# Reshaping a nanobody against an LprI family protein

Our target is a lysozyme inhibitor LprI family protein from Flavobacterium, possibly a single domain of it: MSAQTQAEMNKSAYEDFKKADAELNRYYKKIIDVLDVNEKQLMVKAQKDWLKFRDSHCNFEIEQYKGGSISPLIFSTCLTERTNARIEDFKTILQDMNK

Our starting binder is a nanobody: EVQLQASGGGFVQPGGSLRLSCAASGYISSLYLVGWFRQAPGKEREFVSAILWDGGDATYYADSVKGRFTISRDNSKNTVYLQMNSLRAEDTATYYCAPIIVNSEGRRGLLYRYWGQGTQVTVSS

This is the structural model for those sequences.
């Protein structure tokens, strides 16, 4: 079959992740910009731990595919899904802070 | 909710062929990537093959089945097929089909799902 369709799917999934990651960083900066020093320290720690979780969780998700050509598609899809969930968390935090 | 039901298993001699069917019902429009998996007694479930349900021609295969198995679909019948040729004893397993990626409100996500009943493929002399 066409390498374009497999390669295009994998590339499109990765680009979707890049877009979600950029959006996450936008919301993260909005939160950080309005926190006091103590709150910033806690949020920096929380986000670092969450990034580690995102990577390890999605590496778990691809294990059943044994490094085959489908693995990048699954990995990028997983990263996007986790990232969108975190964006929703940040939206809730910002809403609560703005009252 | 989308439902996928595997069928078409049977007993076959080594070197033989068999075609499995995976019929979709329910929320079919949510399907994006559909896959076949298999599990032999005492072994972990493993990925076999996957096919794009909508929007293209992408297929994926585990290394152990490349060149022997062919995945296809017939959208008029809402069915995915797995053509298995040159069967070997190590292909003996219960075969399951399941959604791997679904669209939910315009976002693609992985679906963990209850696997249901599979269809038994037994390759034995």
């Amino acid at each position: 079959m066409s390498a374009q369709t497999q390669a295009e799917m994998n590339k499109s999934a990765y680009e979707d992740f890049k877009k979600a990651d950029a959006e996450l960083n936008r919301y993260y900066k909005k939160i950080i910009d309005v926190l006091d020093v103590n709150e910033k320290q806690l949020m920096v720690k929380a986000q670092k731990d969450w990034l580690k979780f995102r990577d390890s969780h999605c590496n778990f998700e691809i294990e059943q595919y044994k490094g085959g050509s489908i693995s990048p598609l699954i990995f990028s899809t997983c990263l996007t899904e986790r990232t969108n969930a975190r964006i929703e968390d940040f939206k809730t935090i910002l809403q609560d802070m703005n009252k | 909710e989308v439902q996928l039901q595997a069928s078409g298993g049977g007993f076959v001699q080594p070197g033989g062929s068999l075609r499995l069917s995976c019929a979709a019902s329910g929320y079919i429009s949510s399907l994006y990537l559909v896959g076949w998996f298999r599990q032999a007694p005492g072994k972990e479930r493993e990925f076999v093959s996957a096919i794009l349900w909508d929007g293209g021609d992408a297929t994926y295969y585990a290394d152990s089945v490349k060149g022997r198995f062919t995945i296809s679909r017939d959208n008029s019948k809402n069915t995915v097929y797995l053509q298995m040729n040159s069967l070997r004893a190590e292909d003996t397993a219960t075969y399951y089909c399941a959604p791997i990626i679904v669209n939910s409100e315009g976002r693609r996500g992985l679906l963990y799902r209850y696997w249901g009943q599979g269809t038994q493929v037994t390759v034995s002399s």

The site is mostly helical. The target offers nonpolar surface at Met9, Tyr65, Ile70, Leu73 and Ile74, alongside polar residues such as Gln6, Asn10, Glu61 and Glu81. The nanobody meets it with its framework and all three CDR loops. Numbering runs sequentially along each chain, without an antibody scheme.

All structures and binding effects here are computed, and none is measured. We compare each mutant with the reference, meaning the best design so far.

## 1. Leu33 to Tyr, Leu110 to Met

We begin with Leu33 to Tyr in CDR1 and Leu110 to Met in CDR3, and predicted affinity falls sharply. In the reference, Leu33 grazes the target's Met9, Ile70 and Leu73. Leu110 rests against target Glu61, Ile74, Thr77 and Cys78, and its backbone hydrogen-bonds to Glu81. The mutant cannot be placed reliably, so contacts cannot tell us which substitution is responsible.

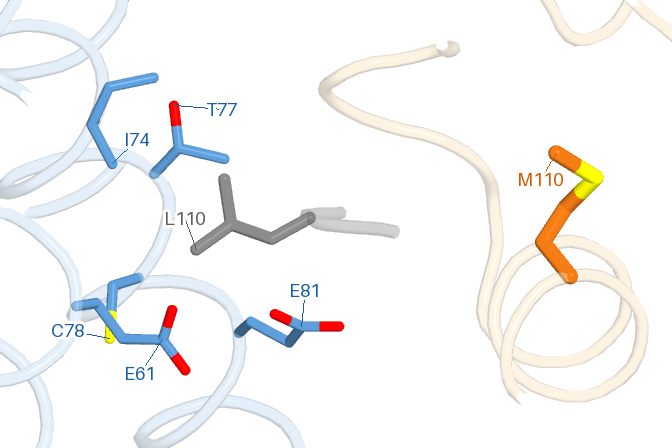
Leu110 to Met, overlaid on the reference pose, with the old side chain gray, the new one orange, and target Glu61, Ile74, Thr77, Cys78 and Glu81 blue. These views use one predicted model apiece and draw its polar contacts as dashes; the discussion ignores those that don't recur across predictions.

## 2. Leu110 to Thr

With Leu110 to Thr alone, predicted affinity holds about level, and we keep the reference. Threonine only brushes target Glu81, but the binder's neighboring Leu111 now covers target Ile74, Thr77 and Cys78. One leucine apparently stands in for the other.

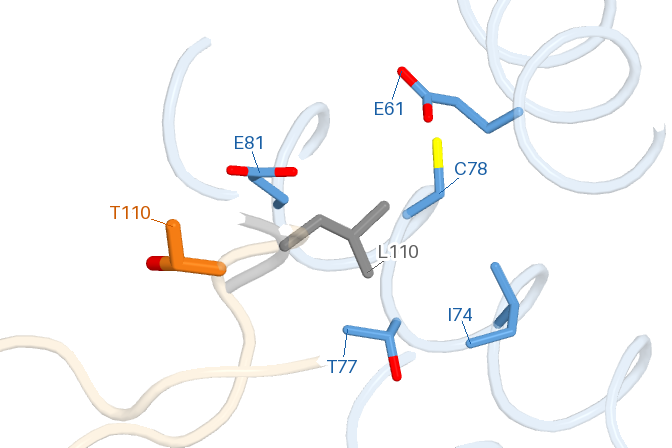
Leu110 to Thr beside target Glu61, Ile74, Thr77, Cys78 and Glu81.

## 3. Tyr32 to Gln, Ile100 to Val

Pairing Tyr32 to Gln in CDR1 with Ile100 to Val in CDR3 lowers predicted affinity. Position 32 lets go of target Met9, while Val100 sits more firmly on target Tyr65 than isoleucine does. The whole pose shifts, and binder Thr59 and Tyr60 lose their hydrogen bonds to target Gln6 and Asn10. Those losses plausibly outweigh the local gain.

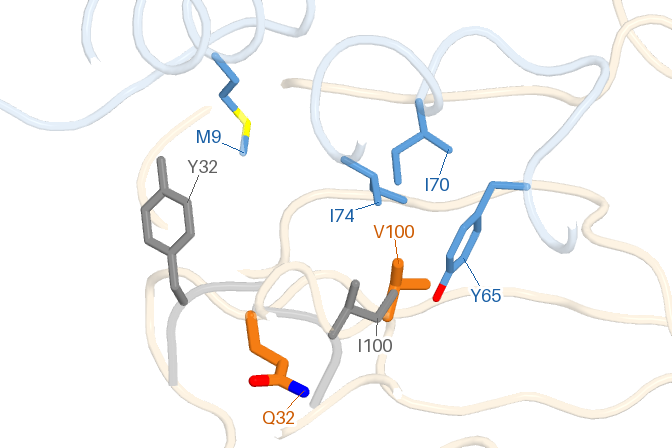
Ile100 to Val and Tyr32 to Gln, with target Met9, Tyr65, Ile70 and Ile74.

## 4. Leu110 to Glu, Tyr112 to Phe

Next come Leu110 to Glu and Tyr112 to Phe, both in CDR3, and predicted affinity hardly moves. Phenylalanine lacks tyrosine's hydroxyl, and the hydrogen bond and packing with target Glu61 disappear. Glu110 only skims the surface, but binder Leu111 again takes over target Ile74, Thr77 and Cys78, which may compensate. The reference stands.

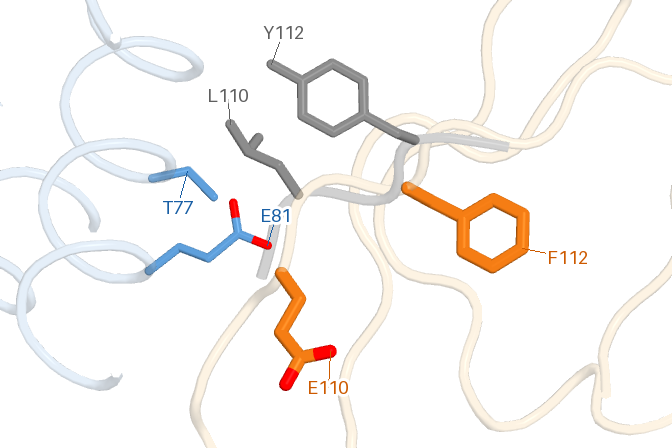
Leu110 to Glu and Tyr112 to Phe near target Thr77 and Glu81, with the old binder overlaid on the new pose.

## 5. Arg107 to Asn, Gly109 to Tyr

Staying in CDR3, we take Arg107 to Asn and Gly109 to Tyr, and predicted affinity drops steeply. In the reference, Arg107 lies against target Asn84, and Gly109 lightly meets target Thr77 and Glu81. Asparagine has less reach and tyrosine far more bulk, but without a dependable pose the cause stays open.

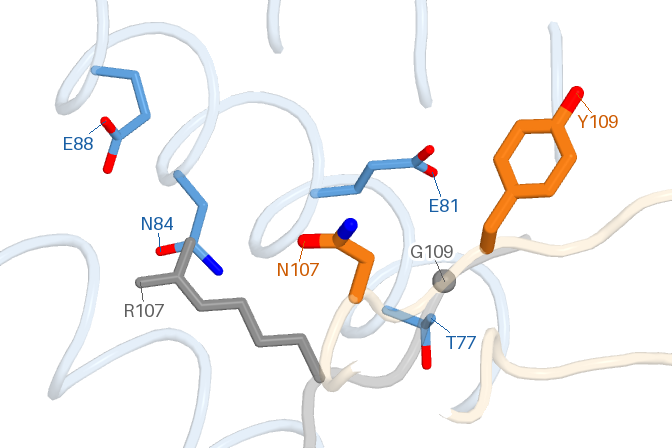
Arg107 to Asn and Gly109 to Tyr, with target Thr77, Glu81, Asn84 and Glu88.

## 6. Leu33 to Ser, Asp57 to Ser

Leu33 to Ser in CDR1, together with Asp57 to Ser in CDR2, brings a large fall in predicted affinity. Both original residues make only glancing contacts, Leu33 with the nonpolar patch and Asp57 with target Thr5, and no convincing complex emerges. Leu33 might support the binder's own loops, though this pair cannot establish that.

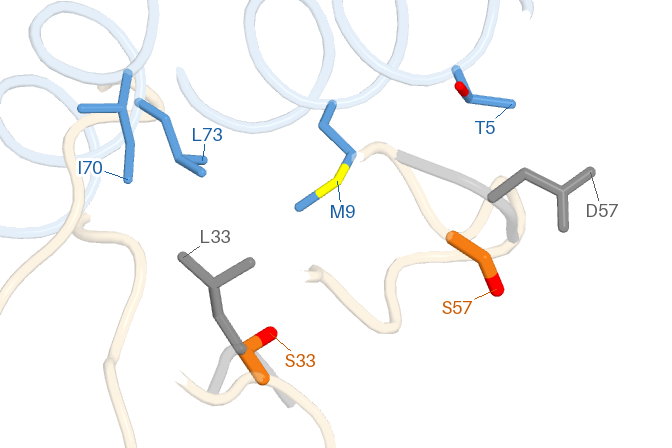
Leu33 to Ser and Asp57 to Ser, overlaid on the reference pose near target Thr5, Met9, Ile70 and Leu73.

## 7. Leu52 to Phe, Tyr112 to Thr

With Leu52 to Phe in CDR2 and Tyr112 to Thr in CDR3, predicted affinity rises. Phe52 keeps leucine's contact with target Met9 and also reaches Leu73, although binder Tyr32 comes away from Met9. Thr112 gives up the hydrogen bond to target Glu61 and makes only light contacts. An aromatic ring spanning two hydrophobic side chains is an attractive explanation, but neither substitution is tested alone. Both enter the new reference.

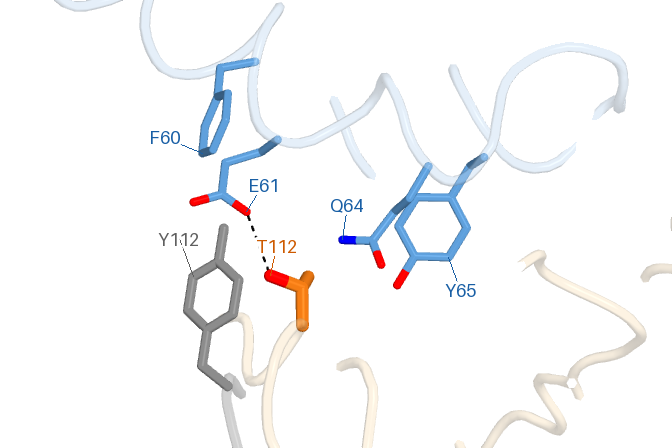
Tyr112 to Thr beside target Phe60, Glu61, Gln64 and Tyr65.

## 8. Ala58 to Gly, Thr112 to Tyr

Now we combine Ala58 to Gly in CDR2 with the reversal Thr112 to Tyr, and predicted affinity falls. The restored tyrosine leans on target Gln64 and hydrogen-bonds to it, while position 58, stripped of its methyl group, loses its hold on target Thr5. So an added hydrogen bond does not guarantee a better mutant.

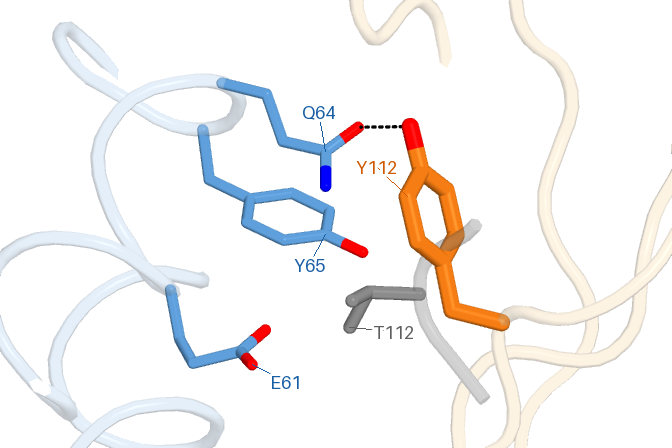
Thr112 to Tyr beside target Glu61, Gln64 and Tyr65.

## 9. Gly109 to Arg

The single CDR3 substitution Gly109 to Arg raises predicted affinity. The contacts at this position do not explain why: arginine, like glycine, merely grazes target Glu81, and binder Leu110 even loses its packing against target Thr77. A positive charge may suit this acidic neighborhood, or replacing glycine may stiffen the loop. This mutant becomes the reference.

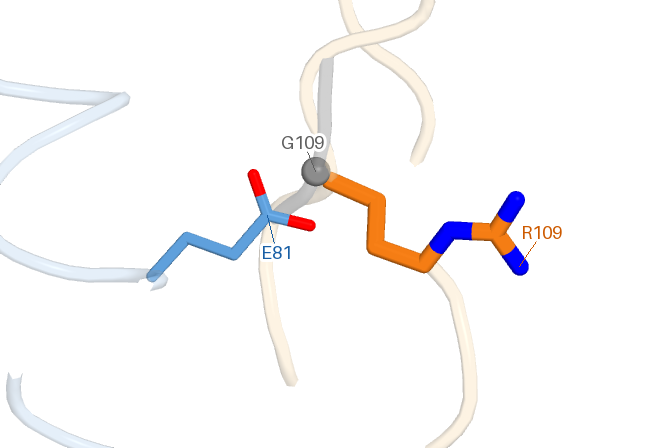
Gly109 to Arg beside target Glu81.

## 10. Ile101 to Ser

When we change Ile101 to Ser in CDR3, predicted affinity goes down. Isoleucine rests on target Thr77, whereas the small, polar serine finds no lasting partner. Target Glu61 also trades packing with binder Leu110 for a hydrogen bond to Thr112. The likely lesson is that nonpolar bulk is useful at position 101.

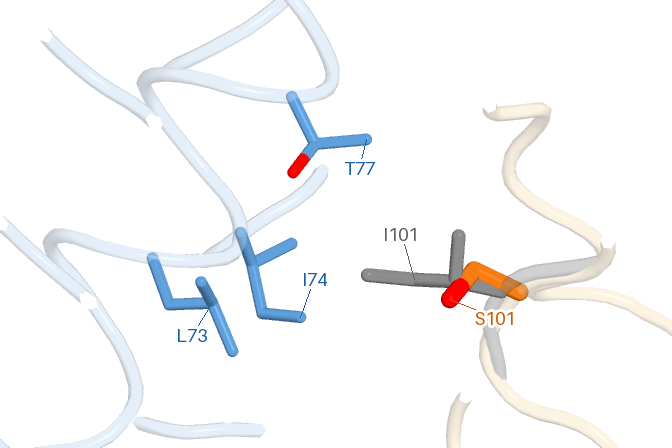
Ile101 to Ser beside target Leu73, Ile74 and Thr77.

## 11. Arg113 to Pro

Arg113 to Pro, late in CDR3, leaves predicted affinity essentially unchanged. A faint contact with target Phe60 gives way to a faint one with Gln64, suggesting that this side chain adds little to the interface. We retain arginine.

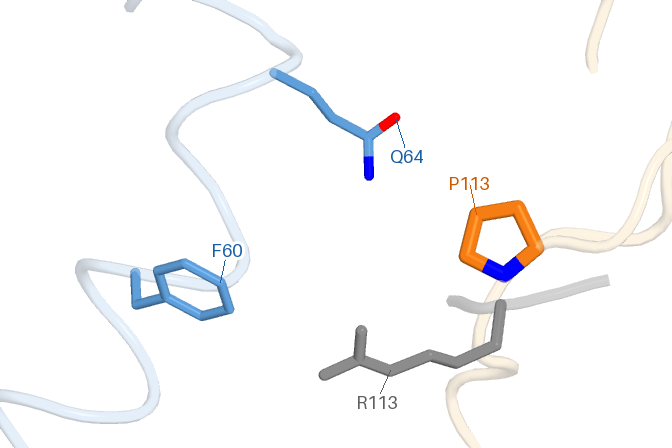
Arg113 to Pro beside target Phe60 and Gln64.

## 12. Leu110 to Val, Arg113 to Val

With Leu110 to Val and Arg113 to Val, predicted affinity falls a long way. The reference's Leu110 covers target Glu61, Ile74 and Cys78, which a shorter valine may struggle to span. Yet the similarly shaped threonine is tolerated in the starting design, and this mutant has no trustworthy pose, so we cannot single out either valine.

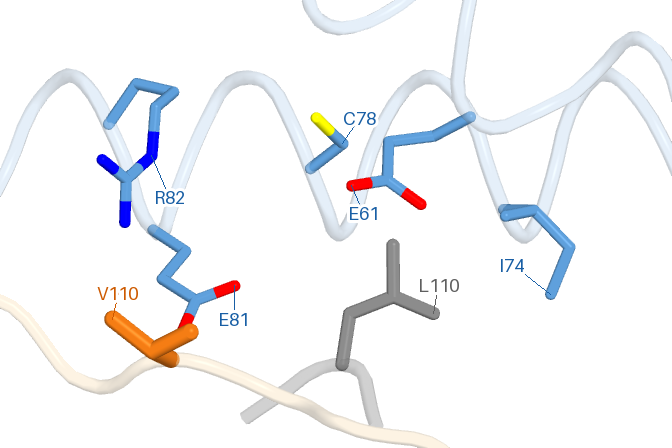
Leu110 to Val, overlaid on the reference pose near target Glu61, Ile74, Cys78, Glu81 and Arg82.

## 13. Arg108 to Trp, Arg109 to Ser

Arg108 to Trp and Arg109 to Ser send predicted affinity sharply down. CDR3 loses two positive charges, including the one at 108 that forms a salt bridge with target Asp16. Weaker electrostatic attraction is a reasonable guess, as is crowding by tryptophan, but the mutant's placement is too uncertain to decide.

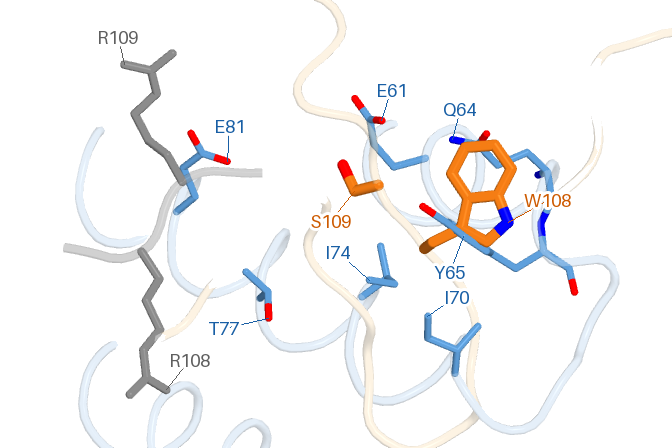
Arg108 to Trp and Arg109 to Ser, overlaid on the reference pose, with target residues including Glu61, Thr77 and Glu81.

## 14. Ile100 to Met, Leu110 to His

Here CDR3 receives Ile100 to Met and Leu110 to His, and predicted affinity plunges. In the reference, Ile100 lightly meets target Tyr65, Ile70 and Ile74, and Leu110 also covers Ile74. A longer chain and a polar ring could both disturb that nonpolar region, though we have no reliable pose to check.

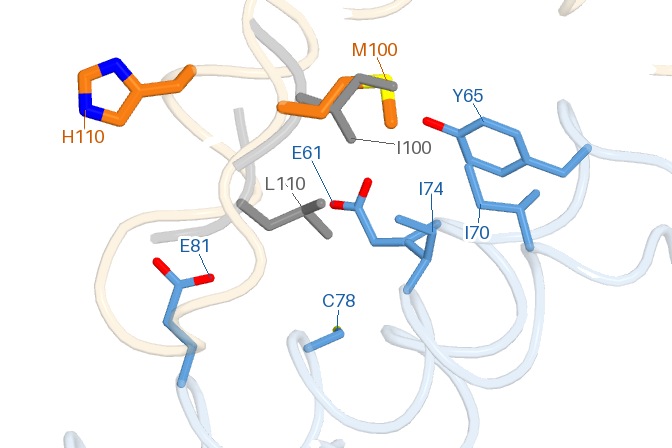
Leu110 to His and Ile100 to Met, overlaid on the reference pose near target Glu61, Tyr65, Ile70, Ile74, Cys78 and Glu81.

## 15. Leu33 to Pro, Gly56 to Pro

After Leu33 to Pro in CDR1 and Gly56 to Pro in CDR2, predicted affinity is far lower. Pro56 gains contact with target Met9, but position 33 slips away from target Ile70 and Ile74, and binder Arg107 no longer rests on target Asn84. These changes seem modest for such a fall, so proline's backbone constraints may contribute.

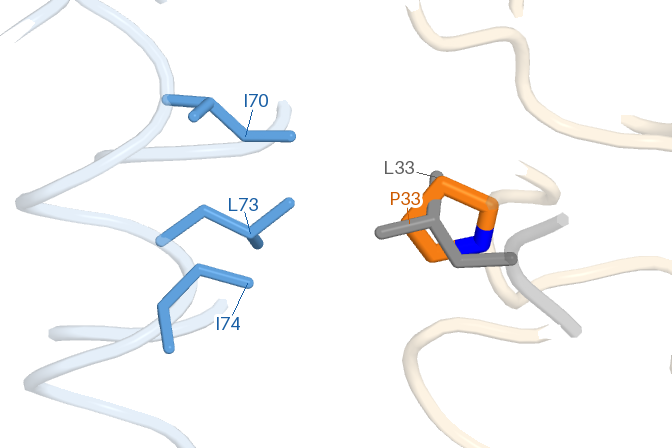
Leu33 to Pro beside target Ile70, Leu73 and Ile74.

## 16. Leu110 to Gln

Leu110 to Gln, on its own, lowers predicted affinity. Glutamine still meets target Ile74, but loses the packing against Glu61 and Cys78 and the backbone hydrogen bond to Glu81. Binder Leu111 gains no contacts this time, which may explain the contrast with threonine and glutamate in the starting design.

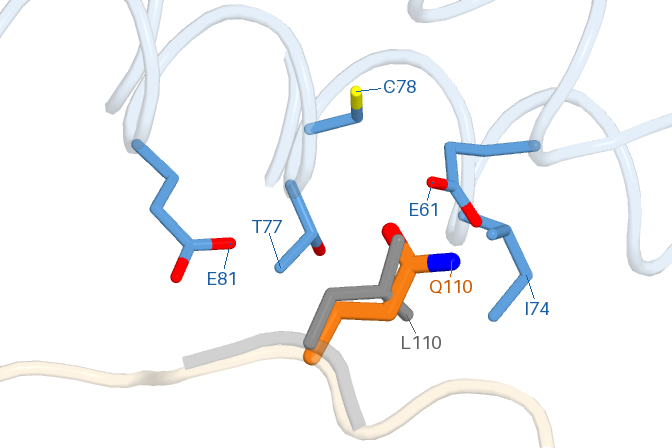
Leu110 to Gln beside target Glu61, Ile74, Thr77, Cys78 and Glu81.

## What this target wants

The best design overall is mutant 9: EVQLQASGGGFVQPGGSLRLSCAASGYISSLYLVGWFRQAPGKEREFVSAIFWDGGDATYYADSVKGRFTISRDNSKNTVYLQMNSLRAEDTATYYCAPIIVNSEGRRRLLTRYWGQGTQVTVSS

It carries Leu52 to Phe, Gly109 to Arg and Tyr112 to Thr. Its predicted affinity is far above that of the start, with moderate confidence in the modelled interface.

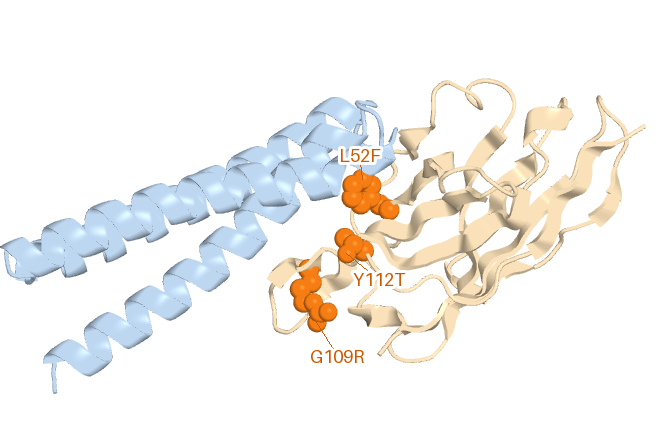
The final complex, with the target pale blue, the binder pale orange and the substituted side chains as orange spheres.

The predictions favor an aromatic face against the target's nonpolar patch: binder Phe37, Phe47, Phe52 and Tyr60 together cover target Met9, Tyr65, Ile70 and Leu73. Nearby, the binder's Thr59 backbone and Tyr60 hydrogen-bond to target Gln6 and Asn10. The framework's role is inferred from contacts alone, since no mutant changes it.

In CDR3, they favor aliphatic side chains, with Ile101 on target Thr77 and a leucine over target Ile74 and Cys78. They also favor complementary charge. Binder Arg107 and Arg108 pair with target Glu88 and Asp16, Arg109 sits near target Glu81, and framework Glu44 pairs with target Lys66. Binder positions 112 and 113 look more permissive.

The predictions argue against a small polar residue at binder position 101, and against uncovering the patch beneath Leu110. More tentatively, because the evidence comes from paired substitutions, they favor keeping Leu33 and the arginines at 107 to 109.